# Helix contacts on a DUF503 domain-containing protein

A histidine is the most distinctive residue of this site: it is the only one there, and it lies on a strand among small and greasy neighbours. The target is a DUF503 domain-containing protein from a Chloroflexota bacterium, and the binder is a 94-residue helical minibinder. Structures and binding effects here are all model predictions, not laboratory findings.

Target sequence: MPIGVLTLHLHLDWSTSLKDKRRAIRPLIQRLQREFNISVAEMDYLDDPRQALIACAHISNDANHTHRTLTKVARWVETHWGDGYIADERIELL

Starting binder sequence: MSPEEVLEKIAEYAAEKAAQGEMPTPEELEEIIESGGLNIEELEKLLSLALSALKAMANAGVSEDDYYYRVMESFIATIVIHLLKQIKEERKSQ

The predicted pose of the binder on its target:
């Protein structure tokens, strides 16, 4: 069973506090969970107001489908999340 | 709790939600996993059990659109995210 993990390194250059970051990141995570029905969590830079590392996990019976779903997530963030940008992205199949 | 007891709790919760016409959310599944207090080895066992269960359903001809199949997929993805967080926390303490 292909399990896929998308890692997104996000920058919020305007953010100057953890409160500012949470206002941007928390809705993003919630929206991703609802829109794609995936498990999502912030993994690093928890005390850094200008960065976040987010992991998204998806599983299906088809590696190509899993990869396409996670690719769609990354493109959705790039086009619909206006509070920052993706500095780096990686998809790994486990 | 044991990995087996956590899996049983998820199954019971899923049955309860099914009676209500609802699907467990990733947040609800994460809460159940956390309540188990599992260490990394136990989380790896939980993941193995969940993957074996999903494979058994597939081998029995259960459709990937089936309610319980989809719950198990969401559960596996949630275990993976939880496991990655715990692995990252251990590396920080080294």
């Amino acid at each position: 069973m292909p399990i896929g993990v998308l890692t997104l390194h996000l920058h919020l250059d305007w953010s100057t506090s953890l409160k500012d970051k949470r206002r941007a990141i928390r809705p993003l995570i919630q929206r991703l969970q609802r829109e794609f029905n995936i498990s999502v969590a912030e993994m690093d830079y928890l005390d850094d107001p200008r960065q976040a590392l987010i992991a998204c996990a998806h599983i299906s019976n088809d590696a190509n489908h899993t990869h396409r779903t996670l690719t769609k997530v990354a493109r959705w963030v790039e086009t619909h999340w206006g509070d920052g940008y993706i500095a780096d992205e990686r998809i790994e199949l486990l | 709790m044991s990995p087996e007891e956590v899996l049983e709790k998820i199954a019971e919760y899923a049955a309860e939600k099914a009676a209500q016409g609802e699907m467990p959310t990733p947040e609800e599944l994460e809460e159940i996993i956390e309540s188990g207090g599992l260490n990394i080895e136990e989380l790896e066992k939980l993941l193995s059990l969940a993957l074996s269960a999903l494979k058994a359903m597939a081998n029995a001809g259960v459709s990937e659109d089936d309610y319980y199949y989809r719950v198990m997929e969401s559960f596996i993805a949630t275990i993976v995210i939880h496991l990655l967080k715990q692995i990252k926390e251990e590396r920080k303490s080294q």

The histidine is target His58. Its strand also carries Ala55, Cys56, Ala57 and Ile59, while Ser39, Val40, Met43 and Asp44 line another stretch of the site. In the starting design, binder helix 4 covers much of this surface: Ile81 packs on Ser39 and the Ala55–Ala57 stretch, and Lys88 forms a salt bridge with Asp44. Helix 3 adds Leu51 and Leu54, near target Met1 and Ile3.

## Helices 3 and 4 over Ile59 and Ser39

The first step makes two swaps, L51I + E73N, on helices 3 and 4. Predicted affinity is far lower, and the starting design stays the best so far. Before the swaps, Leu51 packs on target Met1 and Ile3, and Glu73 packs on Ile59. Afterwards the model finds no dependable placement for the binder, so there are no new contacts to explain the loss, and the two swaps cannot be separated.

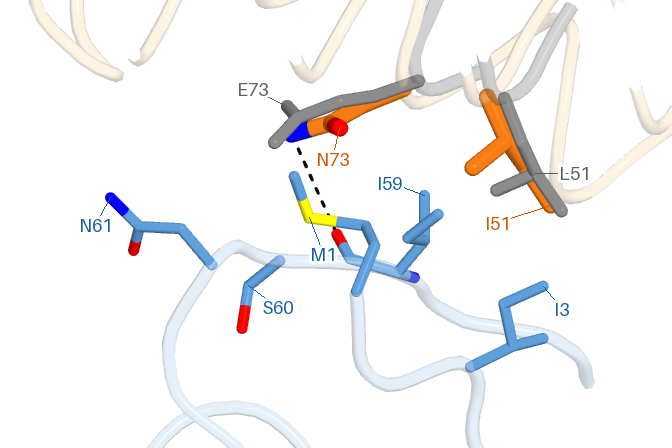
Close-up of L51I + E73N, with the old side chains gray, the new ones orange, and target Met1, Ile3, Ile59, Ser60 and Asn61 blue. In every panel, a dashed line is a polar contact in that particular model; some don't hold up in repeat predictions, and the text doesn't count them.

The next step is T78A, on helix 4. The modelled interaction gets weaker, and the swap is dropped. Thr78 hydrogen-bonds to target Ser39 through both its side chain and its backbone; Ala78 keeps only the backbone bond. Losing the polar hydroxyl probably accounts for the drop.

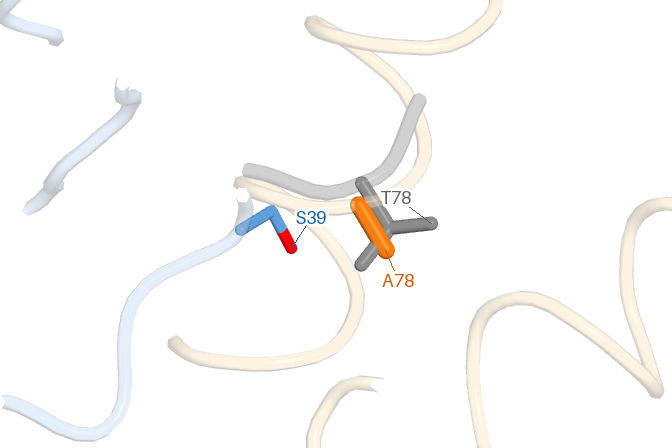
Close-up of T78A, with target Ser39.

## Helix 2 beside Gln33

E27D shortens an acidic side chain on helix 2. The design ranks higher and becomes the best design so far. Glu27 has no steady contact with the target, and Asp27 only grazes Gln33. Nearby, binder Pro26 now packs on Gln33, and Val80 on helix 4 packs on Ala57. These small gains may contribute, but the contacts of residue 27 itself explain little.

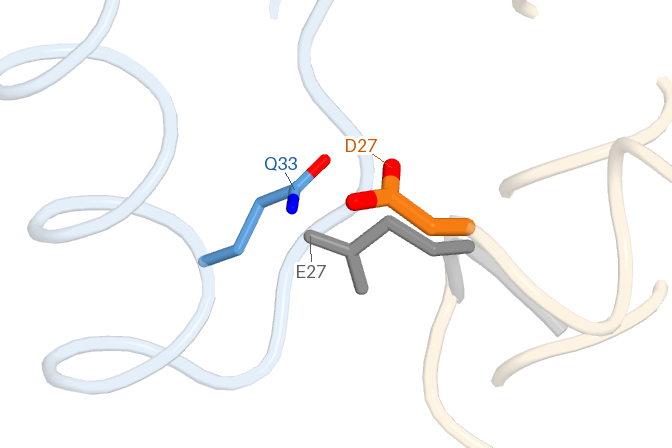
Close-up of E27D, with target Gln33.

At the neighbouring position, P26D replaces a rigid, nonpolar residue with an acid. The new design is far less likely to bind, by the model, so Pro26 is kept. Proline's packing on target Gln33 gives way to faint touches on Gln33, Ile38, Ser39 and Val40, and binder Ile81 no longer packs on Ala41. A plausible reason is that the added charge finds no firm polar partner here.

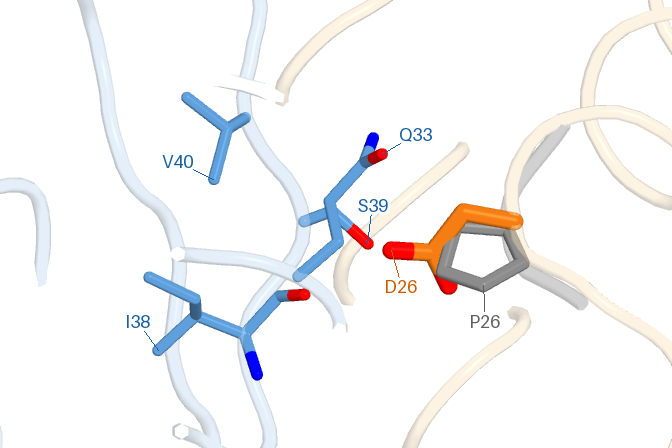
Close-up of P26D, with target Gln33, Ile38, Ser39 and Val40.

## The middle of helix 4

Four swaps come together in L47F + K55Q + A77M + I81M, the first two on helix 3 and the others on helix 4. Predicted binding is greatly reduced, and none is carried forward. The binder shifts to a different pose. Phe47 gains packing on target Ile3 and Ile59, and Met77 spreads over a wide patch from Ser39 to Ala57, but Met81 loses Ile81's firm packing and only grazes the strands. Gln55, like Lys55, has no steady contact. The larger side chains may not fit the original pose, though no single swap can be blamed.

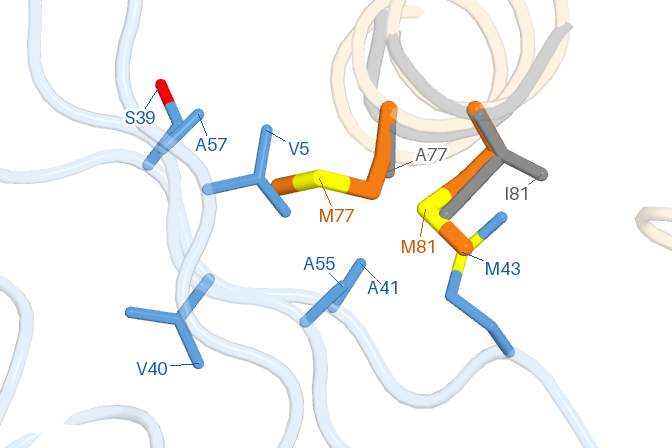
Close-up of A77M + I81M, with the old binder laid onto the new pose and target Val5, Ser39, Val40, Ala41, Met43, Ala55 and Ala57.

E30Q + T78A pairs a change on helix 2 with the alanine already tried on helix 4. Predicted affinity is essentially unchanged, and the best design so far stays as it was. Glu30 has no steady contact, whereas Gln30 hydrogen-bonds to target Gln33, and Pro26 adds packing on Ile38. Ala78 now merely brushes Ser39. The neutral amide of Gln30 may offset the loss at 78, but E30Q has not been tried alone.

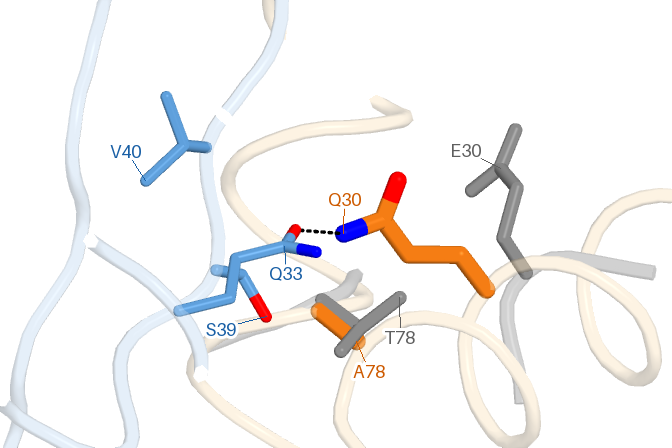
Close-up of E30Q + T78A, with target Gln33, Ser39 and Val40.

A77E + K88R changes two helix 4 positions. The modelled interaction gets much stronger, and both swaps are carried forward. Ala77 packs only on target Ala57; Glu77 also packs on His58 and Ile59, and its side chain hydrogen-bonds to His58 and to the backbone of Ile59. Arg88 keeps the contacts of Lys88: packing on Met43 and Asp44, and a salt bridge with Asp44. The new polar contacts make Glu77 the likelier source of the gain, although this step alone cannot show it.

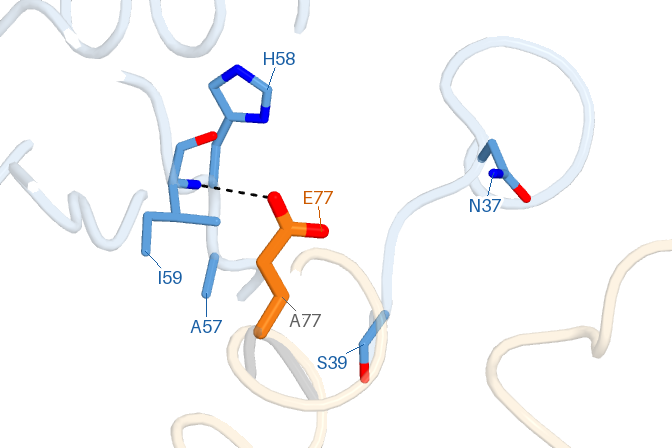
Close-up of A77E, with target Asn37, Ser39, Ala57, His58 and Ile59.

E77A then puts alanine back while leaving Arg88 in place. The design ranks far lower, so Glu77 stays. The hydrogen bonds to His58 and Ile59 vanish, leaving packing on Ala57, and binder Leu51 and Val80 also lose contacts. This isolates position 77: in this version of the binder, the polar, longer side chain appears to matter a great deal.

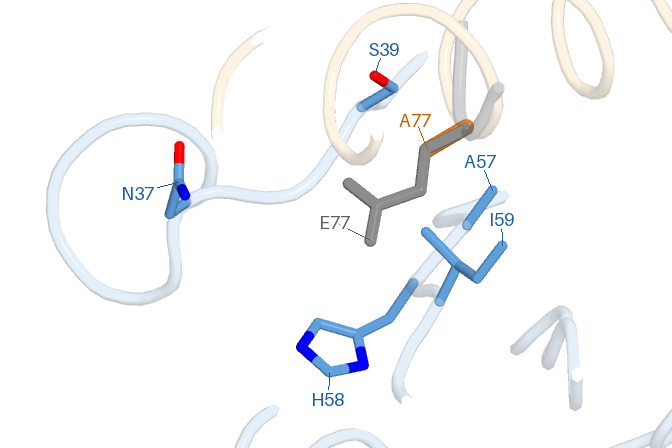
Close-up of E77A, with target Asn37, Ser39, Ala57, His58 and Ile59.

## Helix 2 against Ser39 and Val40

P26D + E30Q + E73Q + T78A combines two swaps on helix 2 with two on helix 4. Predicted affinity is higher, and all four are carried into the best design so far. Pro26 packs on target Ile38 and Ser39; Asp26 instead hydrogen-bonds to Gln33, Ser39 and the backbone of Val40. Gln30 gains bonds to Ser39 and the same backbone, and Asp27 forms a salt bridge with Arg26. Gln73 keeps Glu73's packing on Ile59, while Ala78, like Thr78 before it, barely reaches Ser39. The denser polar network on helix 2 probably helps, but credit cannot be divided among the four.

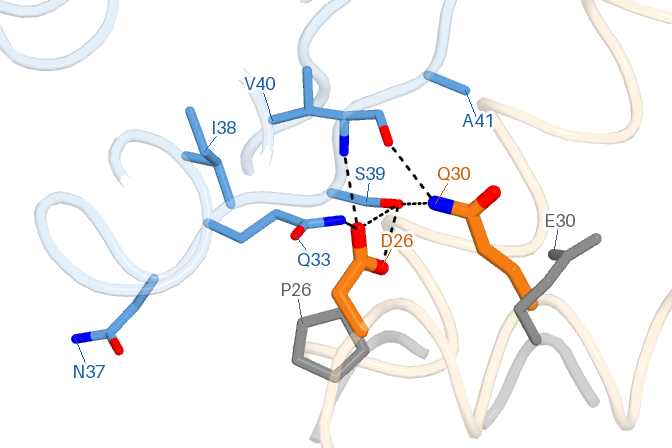
Close-up of P26D + E30Q, with target Gln33, Asn37, Ile38, Ser39, Val40 and Ala41.

D26S + L54F joins a helix 2 swap to one on helix 3. The pair is far less likely to bind, by the model, and is not kept. Ser26 still hydrogen-bonds to target Gln33 and Ser39, but loses the bond to Val40's backbone and the packing on Gln33; Gln30 also loses its bond to Ser39. Phe54 keeps Leu54's packing on Met1 and adds Ile59. Serine's smaller, uncharged side chain may hold this corner less well, though the pair leaves that open.

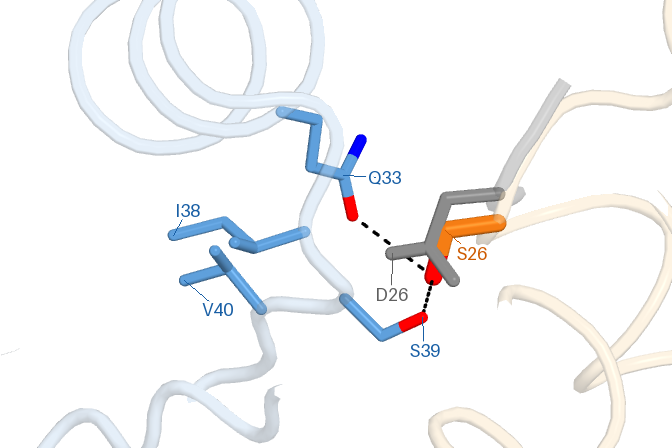
Close-up of D26S, with target Gln33, Ile38, Ser39 and Val40.

## Helix 4 from His58 to Asp44

E77A is now tried again, on the changed background. This time predicted binding is about the same, and Glu77 remains in the best design so far. The local losses are familiar: the hydrogen bonds to target His58 and Ile59's backbone go, and only packing on Ala57 is left. Binder Glu64 gains packing on Asn61, but the contacts do not explain why the loss costs so little here.

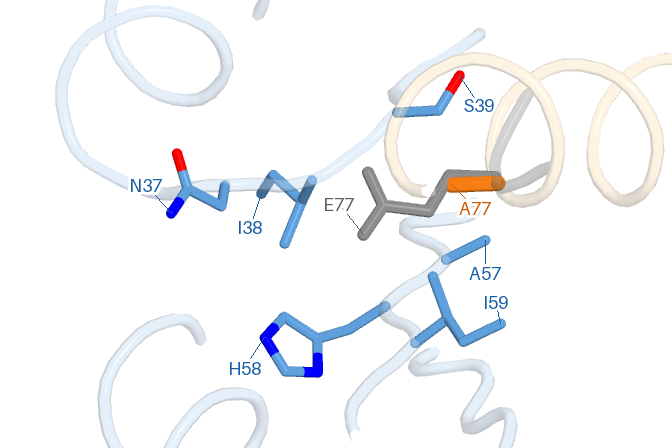
Close-up of E77A on the newer background, with target Asn37, Ile38, Ser39, Ala57, His58 and Ile59.

R88I removes a positive charge near the end of helix 4. The design ranks about level, and Arg88 is retained. Arg88 packs on target Met43 and Asp44 and forms a salt bridge with Asp44; Ile88 packs only on Met43. Greasy contact with Met43, plus small packing gains by Ile76, Val80 and Ile81, may make up for the missing charge pair.

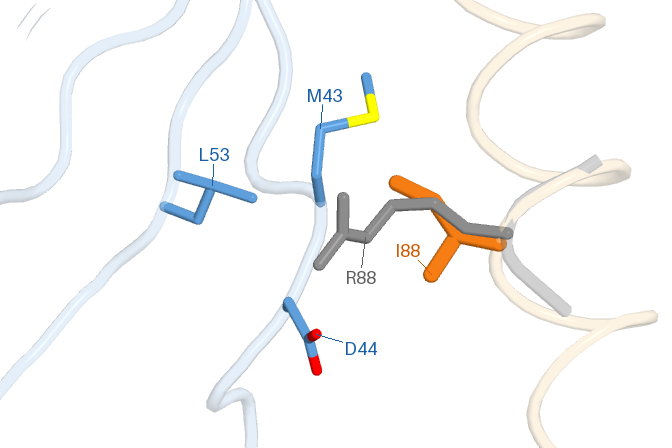
Close-up of R88I, with target Met43, Asp44 and Leu53.

E77L puts a greasy side chain beside His58. Predicted affinity is lower, and the swap is dropped. Leu77 packs on target Ile38, Ala57, His58 and Ile59 but makes none of Glu77's hydrogen bonds, and packing by Leu51, Val80 and Ile81 thins out. Since alanine lost the same bonds at little cost on this background, leucine's nonpolar bulk may be the added problem.

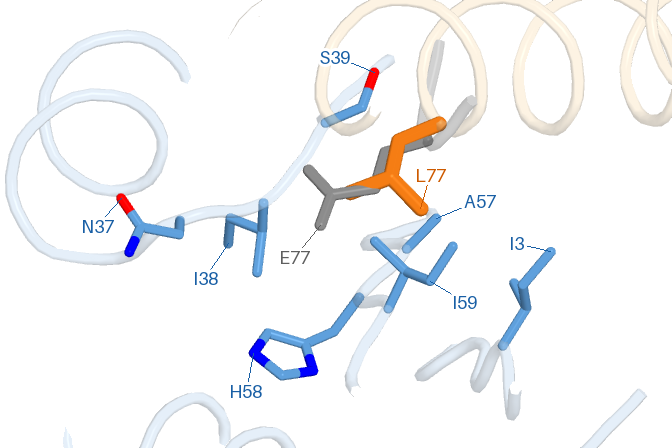
Close-up of E77L, with target Ile3, Asn37, Ile38, Ser39, Ala57, His58 and Ile59.

E64Y + Y69I + A78V + R88K alters the loop before helix 4 and three positions along that helix. The modelled interaction gets much weaker, and the best design so far is unchanged. Glu64 and Tyr69 both hydrogen-bond to target Asn61; Tyr64 packs there instead, and Ile69 has no steady contact. Val78 still only brushes Ser39, and Lys88 keeps the salt bridge with Asp44. Asp26 also loses its bonds to Gln33 and Val40's backbone. Lost polar contacts may matter, but the four swaps cannot be untangled.

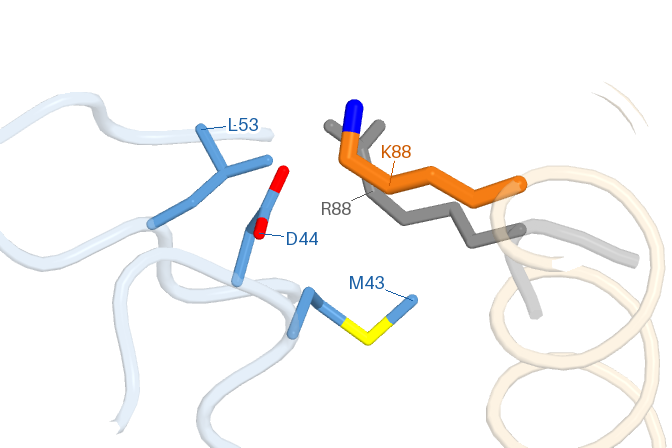
Close-up of R88K, with target Met43, Asp44 and Leu53.

## Aromatic swaps on helices 3 and 4

L54F now appears by itself on helix 3. Predicted binding is unchanged within the model's resolution, and Leu54 stays. Phe54 keeps the packing on target Met1 and reaches Ile59, while Gln73 gains a hydrogen bond to Ile59's backbone. These extra contacts bring no clear benefit. The result also shifts suspicion for the earlier paired loss towards D26S.

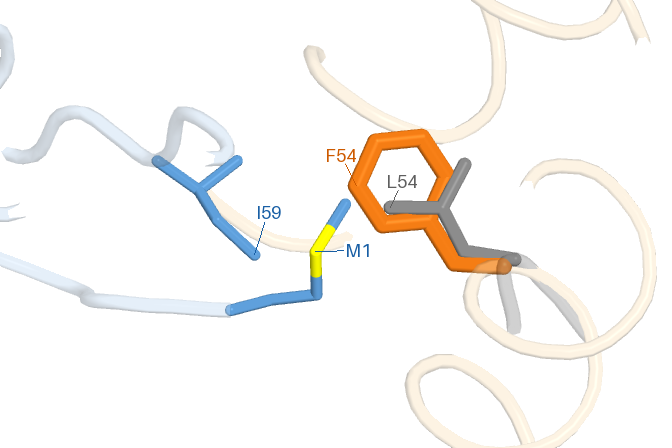
Close-up of L54F, with target Met1 and Ile59.

I81F places an aromatic ring at the centre of helix 4. The design ranks far lower, and Ile81 is kept. Phe81 packs on more target residues than Ile81 did, adding Val40, Ala41 and Met43 while losing Cys56. Yet Asp26 on helix 2 loses its contacts with Gln33 and its bond to Ser39. The ring may be too large to sit here without disturbing helix 2.

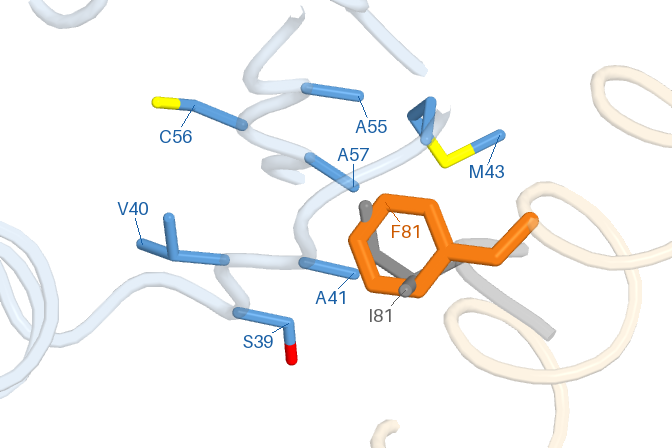
Close-up of I81F, with target Ser39, Val40, Ala41, Met43, Ala55, Cys56 and Ala57.

## Helix 2 and its neighbours together

D26G + K55E + I76V + K85R touches helices 2, 3 and 4. Predicted affinity is far lower, and none of the swaps is adopted. Gly26 has no side chain to replace Asp26's hydrogen bonds and only grazes target Ser39; Asp27's salt bridge with Arg26 and Gln30's bond to Ser39 also disappear. Val76 touches Ile3 and Ile59 weakly where Ile76 packed on Ile59, Arg85 still packs on Met43, and Glu55 makes no steady contact. The stripped polar corner is a likely contributor, not a proven one.

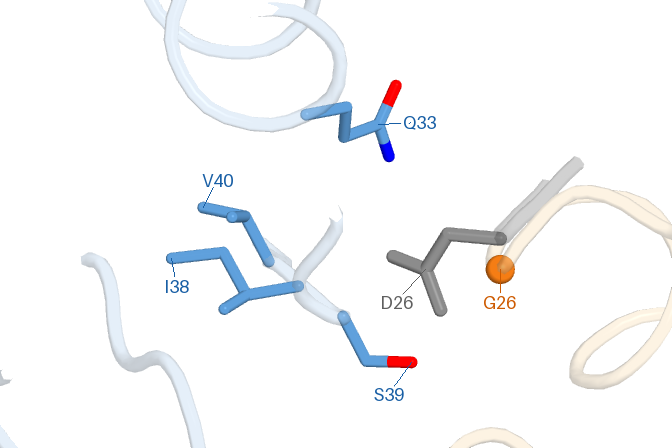
Close-up of D26G, with target Gln33, Ile38, Ser39 and Val40.

## The whole interface

The overall best is the design that took in P26D + E30Q + E73Q + T78A, on top of E27D and A77E + K88R. It ranks far above the starting design, and the model is confident of its interface.

Final binder sequence: MSPEEVLEKIAEYAAEKAAQGEMPTDDELQEIIESGGLNIEELEKLLSLALSALKAMANAGVSEDDYYYRVMQSFIEAIVIHLLKQIREERKSQ

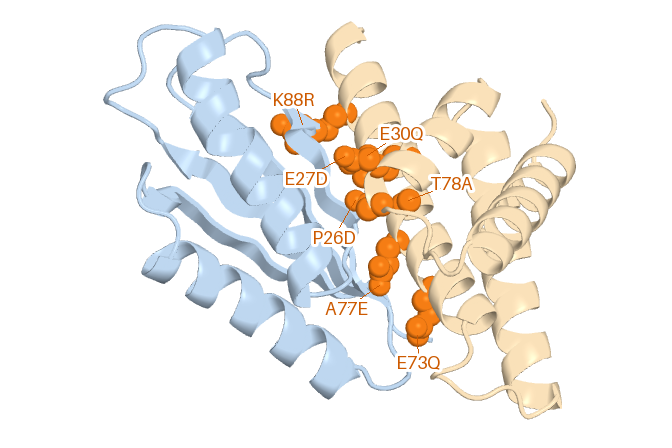
The whole final complex, with the target pale blue, the binder pale orange, and side chains that differ from the start shown as orange spheres.

## What this target wants from a binder

The predictions favor a polar helix 2 facing target Gln33, Ser39 and Val40. Asp26 works there alongside Gln30, but did poorly when added beside Glu30, so the pair looks better treated as a unit. Serine and glycine at 26 both came with large losses, in combined steps. Asp27 is a favored neighbour and can pair with Arg26.

On helix 4, the predictions favor a medium-sized greasy residue at 81, against Ser39 and the Ala55–Ala57 stretch. Phenylalanine there is strongly disfavored, and methionine fared badly in a group. Position 77 suits glutamate, which can hydrogen-bond to His58 and Ile59's backbone; its value depends on the background, and leucine is disfavored. Position 78 tolerates alanine once helix 2 is rebuilt, though not in the starting design.

Near Asp44, a positive residue at 88 is reasonable but not essential, since isoleucine does about as well. At 54, leucine and phenylalanine are nearly equal against Met1. Keeping Leu51, and the polar contacts of Glu64 and Tyr69 with Asn61, is prudent, though their swaps were never tested singly. Above all, the predictions warn against counting contacts: wider packing from a bulky side chain can accompany a much weaker modelled interaction.